Target, a ribosomal protein eL8/eL30/eS12/Gadd45 domain-containing protein from Thermoactinomycetaceae: MDKLYQLLGLAMRAGKVVTGEETVLQAIRGGRAHLVLISRDASPNAVKKMTDKCAYYRVPLVQAGTRVELGKAVGKESRVVLAVTDPGFSRTMRKLVQVTDGGDHIGESSRLRIRKTDEHDQQRGFDHPEAHGDQCQQSHERNG

Starting binder, a 112-residue nanobody (VHH): EVQLVESGGGLVQAGGSLRLSCVASGIISEDAVMAWYRQPPGNERDWVATIHGGTTFYADSVKGRFTVSRDNAKNTLYLQMNSLEPEDTATYYCWDLESDIWGQGTLVTVSS

Backbone model:
Amino acid sequence: MDKLYQLLGLAMRAGKVVTGEETVLQAIRGGRAHLVLISRDASPNAVKKMTDKCAYYRVPLVQAGTRVELGKAVGKESRVVLAVTDPGFSRTMRKLVQVTDGGDHIGESSRLRIRKTDEHDQQRGFDHPEAHGDQCQQSHERNG
Amino acid sequence: EVQLVESGGGLVQAGGSLRLSCVASGIISEDAVMAWYRQPPGNERDWVATIHGGTTFYADSVKGRFTVSRDNAKNTLYLQMNSLEPEDTATYYCWDLESDIWGQGTLVTVSS
């Protein structure tokens, strides 16, 4: 973890890290975010929100450190969420998280599934239910 | 154990060029993240440039004038400094992320 934090500091000096929930969301939506880091002590609602946004925009997400540790790494007191805006820094940070812990890599499992299925539109299956007028249905009823 | 030794510093006139070398005595991976820092006289150590794989990053004050490169076969990191200015006068340090080791530094003096 020390190496991850040092690399975050270098990336911040290079102008390749943005901090704060709103700024991170803007970077995700604008295609500038190449990796999002969220602290291990983030609330479940914050994790769900970032997980959903990162999945929609196909941005890798990893969970690492506490909000104080992430904050110190980028010269702040506390930060729950960061976005790395450079693909090179993002790649090495992902490697460091895998080597150091290997545990909760939220984006890794999703990334494997995403890499296996589609390249572009990932929401067809859930946002476009089949028309209800075709509910012939379901007579799977049986008496057991 | 990793050790880093910088060399190539010296006295140069403004507008001139120098090439610094940083030789590592231990094993450094091809994917190593390494950086150059400098400490001007009487000031704190400042970041100059980082190399990560084949990608390089530079402080705004040196962008376009300095170039970092690496020869992995020789375990050597280079800093090519062109169009030197008196404000570039500093002791230059090489640093390796994996080992968190600094070299002893090499002095660059740019005269006007």

The site is mostly helical. Target L7, L10, A14, F89 and L96 offer nonpolar surface, alongside target P87, G88, Q6 and T92. Charge comes from target K3, R13 and R91 in helices and target K16 and D86 in loops.

The structures here are computed rather than measured, so read every effect on binding as a prediction. Numbering is sequential along each chain and follows no antibody scheme. Residues belong to the binder unless marked as the target's. Each variant is made from, and compared with, the reference: the best design so far.

## Variant 1

Q: Before F57L+L97F goes on the order sheet, is it predicted to hurt binding?

A: Yes, predicted binding suffers. In the starting design, F57 in CDR2 rests on target K16, D86 and F89, while L97 in CDR3 meets target K3 and L7. The variant cannot be placed reliably, so contacts do not tell us which substitution is responsible. Neither is kept.

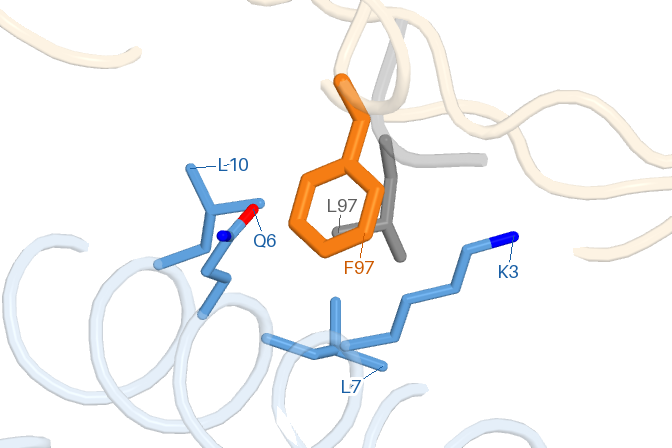
L97F beside target K3, Q6, L7 and L10, with the old side chain gray, the new one orange and target residues blue. The close-ups each come from a single predicted structure, whose polar contacts are dashed; a bond that most other predictions lack is treated as absent in the text.

## Variant 2

Q: If we make H52D, do we lose predicted affinity?

A: Yes, it falls. H52 in CDR2 lies against target G88 and T92 and hydrogen-bonds to the latter. Aspartate gives no dependable complex, perhaps because a negative charge is costly to bury there. H52 stays.

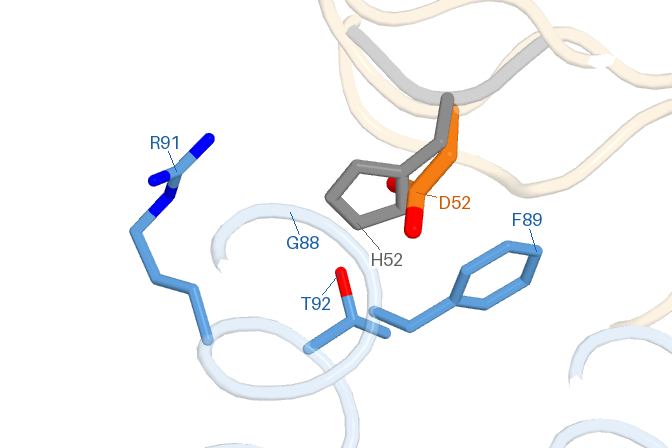
H52D, laid onto the reference pose, near target G88, F89, R91 and T92.

## Variant 3

Q: Is modelled binding worse or better with F57H?

A: Neither; it is about the same. Histidine keeps contact with target K16 and F89, and trades target D86 for target A14. Another flat ring can apparently do much of phenylalanine's job. The reference is unchanged.

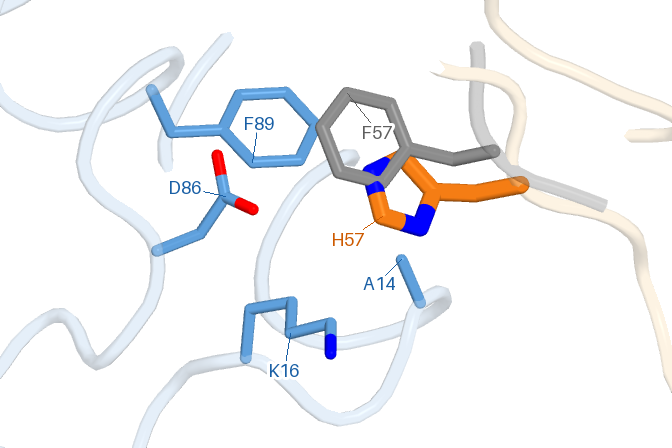
F57H beside target A14, K16, D86 and F89.

## Variant 4

Q: Before ordering T50V+L97Q, should we expect it to hurt binding?

A: Yes, binding is expected to suffer. T50 in CDR2 only grazes target L10 and F89, whereas L97 packs against target K3 and L7. The variant's placement is uncertain, but a polar amide may be a poor partner for target L7. The pair is dropped.

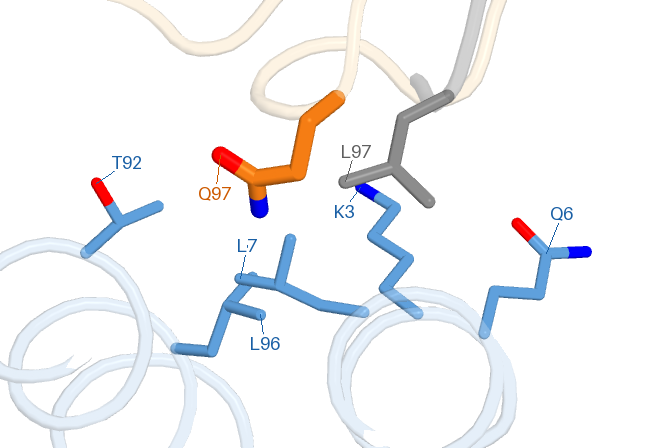
L97Q near target K3, Q6, L7, T92 and L96.

## Variant 5

Q: Does making W95T+D100Q cost affinity?

A: Yes, predicted affinity falls sharply. In the reference's CDR3, W95 covers target Q6 and L10, and D100 hydrogen-bonds to target Q6. No trustworthy complex emerges for the variant. Losing the large ring is a plausible cause, although the substitutions are not separated. W95 and D100 stay.

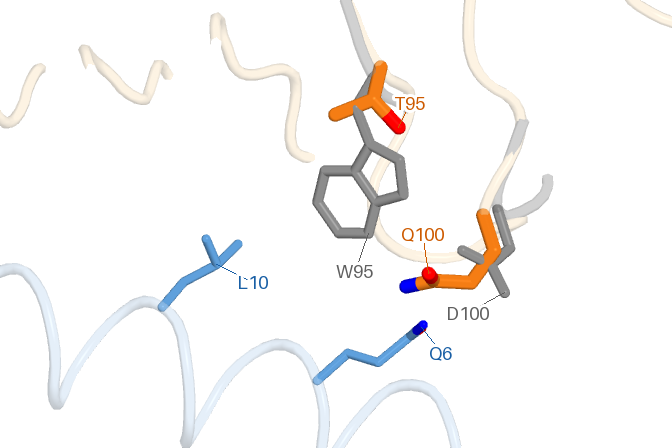
W95T+D100Q, laid onto the reference pose, beside target Q6 and L10.

## Variant 6

Q: Is binding worse or better with T50V+S99F?

A: Better, by prediction. Like threonine, V50 just brushes target L10 and F89, and position 99 in CDR3 makes no lasting target contact before or after. Replacing a hydroxyl with a methyl may suit the nonpolar patch, but the contacts do not explain the gain. This variant becomes the reference.

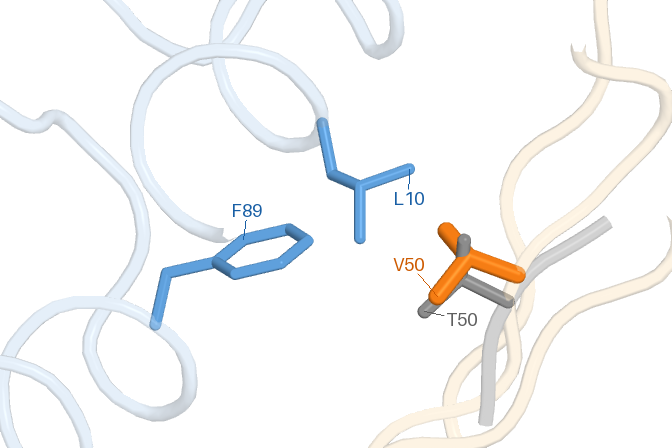
T50V beside target L10 and F89.

## Variant 7

Q: Before we order L97W, does it look harmful to binding?

A: No, it is predicted to help. Leucine reaches target K3 and L7. Tryptophan keeps those, extends to target T92 and L96, and adds backbone-mediated hydrogen bonding with target K3. Its broad ring probably fills space that leucine leaves open. Elsewhere, V50 takes over from framework W47 against target L10. W97 is carried forward.

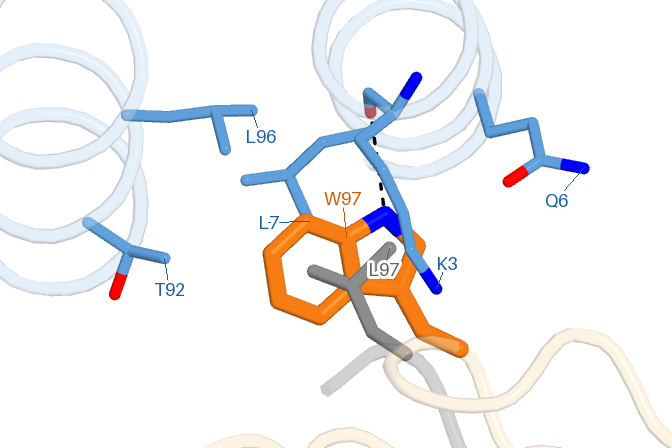
L97W among target K3, Q6, L7, T92 and L96.

## Variant 8

Q: If we make F57Y+W97F+E98L, do we lose affinity?

A: Yes, computed affinity drops. Y57 adds a hydrogen bond to target D86, but F97 gives up target T92 and a hydrogen bond to the backbone of target K3. L98 preserves the backbone bond that E98 makes to target K3, while V33 in CDR1 leaves target L7. The losses may outweigh the new bond. The reference stands.

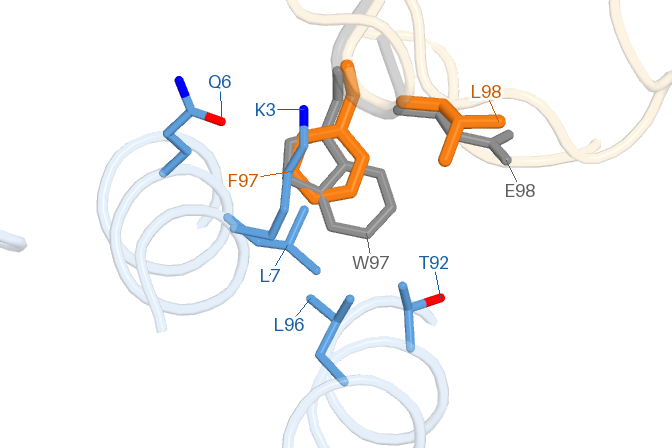
W97F+E98L near target K3, Q6, L7, T92 and L96.

## Variant 9

Q: Does binding come out worse or better with H52S+F57Y?

A: Far worse, as modelled. In the reference, H52 sits on target G88 and F89 and hydrogen-bonds to target T92 and the backbone of target G88. F57 touches target A14, K16 and F89. Small, polar serine may cover its patch poorly, though the variant gives no reliable structure to check. Both substitutions are dropped.

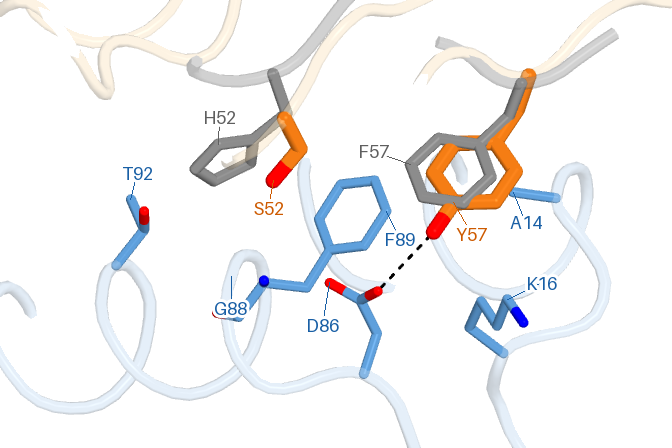
H52S+F57Y with target A14, K16, D86, G88, F89 and T92.

## Variant 10

Q: Before V50L+F57L is ordered, is it expected to hurt binding?

A: Yes, predicted binding suffers badly. V50 rests on target L10, and F57 on target A14, K16 and F89. With the leucines, the binding arrangement is unresolved. L50 might crowd the interface, and L57 lacks a flat ring, but neither is tested alone. Neither is kept.

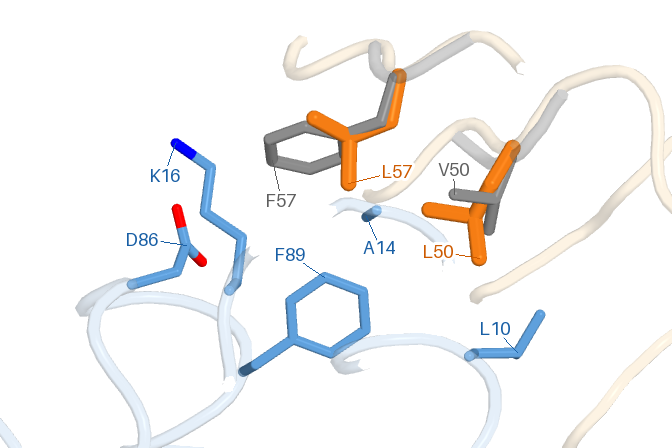
V50L+F57L, laid onto the reference pose, near target L10, A14, K16, D86 and F89.

## Variant 11

Q: Do we give up affinity by making W97A?

A: Yes, modelled affinity falls steeply. W97 spans target K3, L7, T92 and L96, and alanine leaves no convincing complex. A methyl group presumably cannot cover that surface, which argues that bulk matters here. W97 stays.

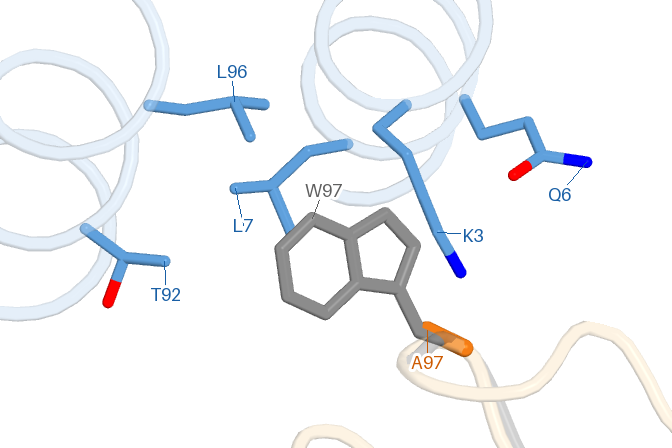
W97A, laid onto the reference pose, among target K3, L7, T92 and L96.

## Variant 12

Q: Is predicted binding worse or better with H52V+F99L?

A: Better. V52 still packs against target G88 and F89 without histidine's hydrogen bonds, suggesting that nonpolar contact is enough there. L99, like F99, only skims target K3. The binder also shifts, returning W47 to target L10, so the gain has no single clear source. This is the new reference.

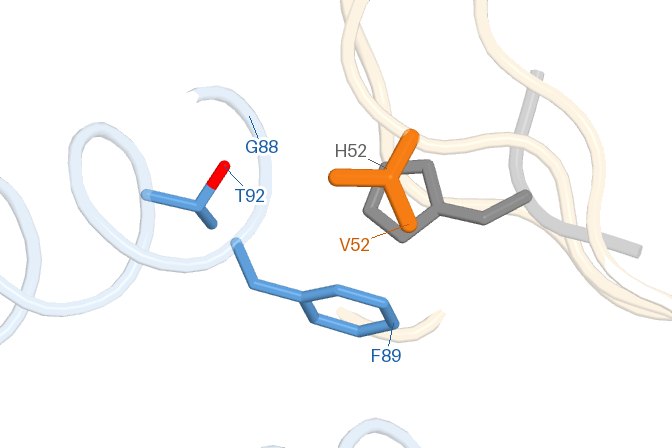
H52V beside target G88, F89 and T92.

## Variant 13

Q: Before F57Y+W95F joins the order sheet, does it hurt binding?

A: Yes, computed binding is much weaker. Y57 hydrogen-bonds to target D86, but F95 loses tryptophan's hold on target L10 and finds no stable substitute. The binder moves: E98 forms a salt bridge with target K95, and W97 picks up target L10 while losing target T92, L96 and its bond to the backbone of target K3. W95 may therefore help position CDR3. The reference is retained.

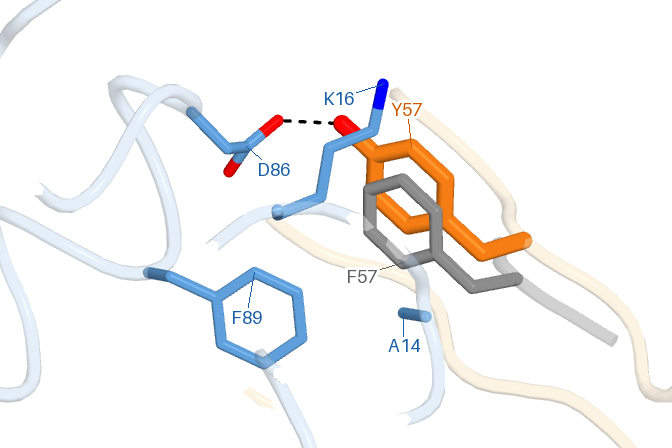
F57Y beside target A14, K16, D86 and F89.

## Variant 14

Q: If we make D31W+F57M+W97D, is affinity lost?

A: Yes, the predicted loss is large. D31 in CDR1 scarcely reaches target K95, but the rings of F57 and W97 cover patches around target F89 and target L7, respectively. The variant has no well-defined placement. Removing both rings and putting a charge near target leucines probably contributes. Nothing is carried forward.

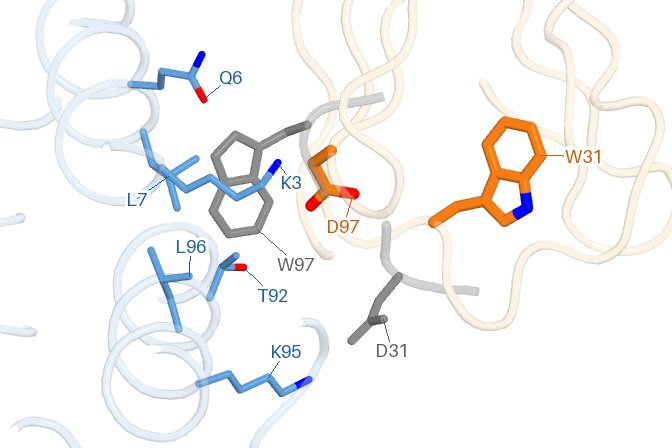
D31W+W97D, laid onto the reference pose, near target K3, L7, T92, K95 and L96.

## Variant 15

Q: With W97D+L99Y, is binding worse or better?

A: It is predicted to be far worse. The binder shifts, and D97 keeps target L7 and its own backbone bond to target K3 but no longer reaches target T92 or L96. Position 99 still hardly meets target K3. The short, charged aspartate is the likelier cause. The reference stands.

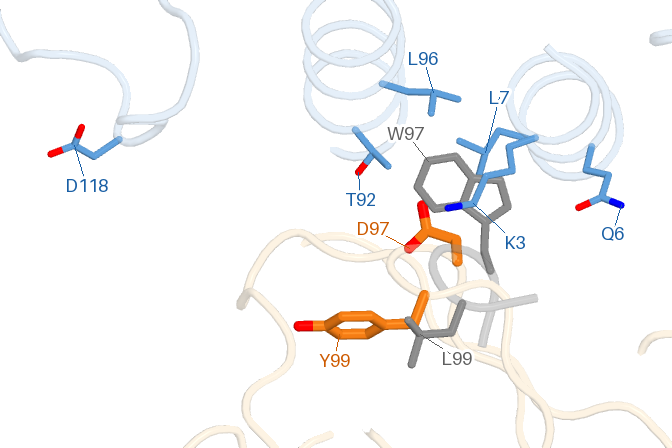
W97D+L99Y near target K3, Q6, L7, T92 and L96.

## Variant 16

Q: Before ordering V52P+T55N+L99F, should we expect weaker binding?

A: No, predicted binding improves. N55 in CDR2 hydrogen-bonds to target D86, whereas T55 has no regular partner. P52 keeps target F89 but loses target G88, and position 99 goes from grazing target K3 to no persistent contact. As the binder resettles, D31 gains a salt bridge with target R91 and V50 meets target F89. Any of these additions may contribute, and the variant becomes the reference.

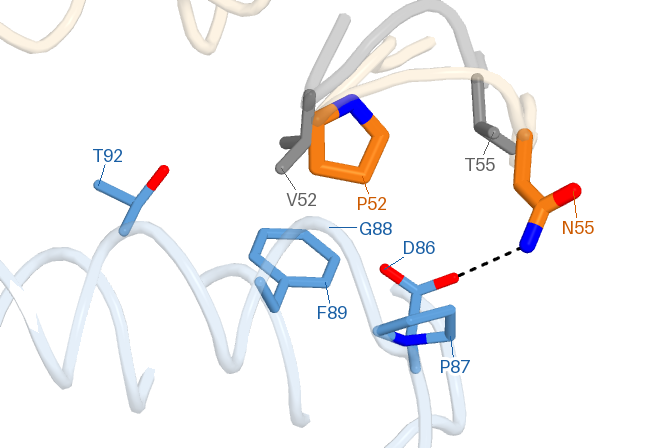
V52P+T55N beside target D86, P87, G88, F89 and T92.

## Variant 17

Q: If we make F57Y+W97F, do we lose affinity?

A: No, we are predicted to gain it. Y57 keeps phenylalanine's packing and adds a hydrogen bond to target D86. F97 loses hydrogen bonds to target Q6 and the backbone of target K3, yet still covers target K3, Q6, L7, T92 and L96. P52 gains target G88, while W95 leaves target Q6. The same pair fares worse in variant 8, so E98L or the intervening changes probably matter. Both substitutions are kept.

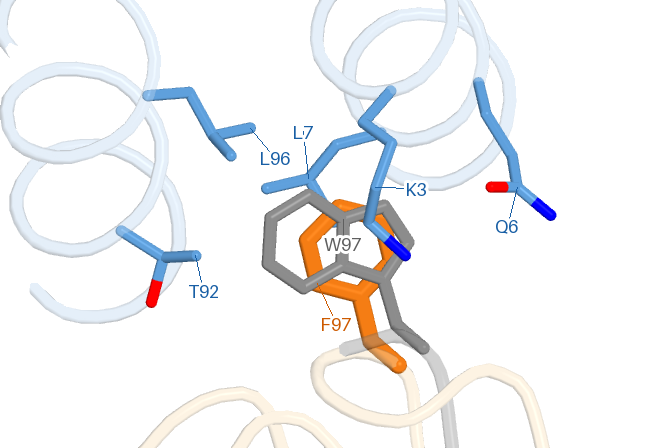
W97F among target K3, Q6, L7, T92 and L96.

## The resulting design

Variant 17 is the best overall and is predicted to bind far better than the start. It carries T50V+H52P+T55N+F57Y+L97F+S99F.

Final sequence: EVQLVESGGGLVQAGGSLRLSCVASGIISEDAVMAWYRQPPGNERDWVAVIPGGNTYYADSVKGRFTVSRDNAKNTLYLQMNSLEPEDTATYYCWDFEFDIWGQGTLVTVSS

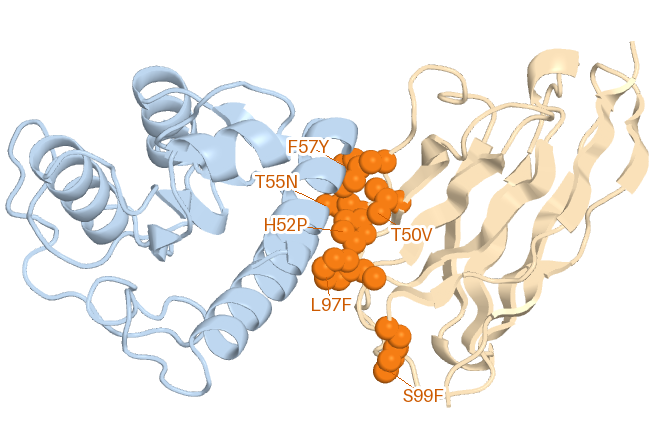
The whole final complex, with the target pale blue, the binder pale orange and side chains that differ from the start as orange spheres.

## What this target wants

In CDR3, the predictions favor a large aromatic at 97, tryptophan or in some settings phenylalanine, spanning target K3, L7, T92 and L96. They also favor keeping W95 against target L10, although it is never changed alone.

In CDR2, they favor compact nonpolar residues: valine at 50 by target L10 and F89, and valine or proline at 52 by target G88 and F89. Position 57 suits a flat ring, and Y57 and N55 can hydrogen-bond to target D86. Around this core, V33 meets target L7 and T92, W47 covers target L10, R13 and A14, and D31 and D46 form salt bridges with target R91 and R13, respectively. Position 99 makes little direct contact.

The predictions argue most directly against alanine at 97 and aspartate at 52. On the less certain evidence of combined substitutions, they also disfavor aspartate or glutamine at 97, serine at 52, leucine at 50, smaller residues at 95, and leucine or methionine at 57.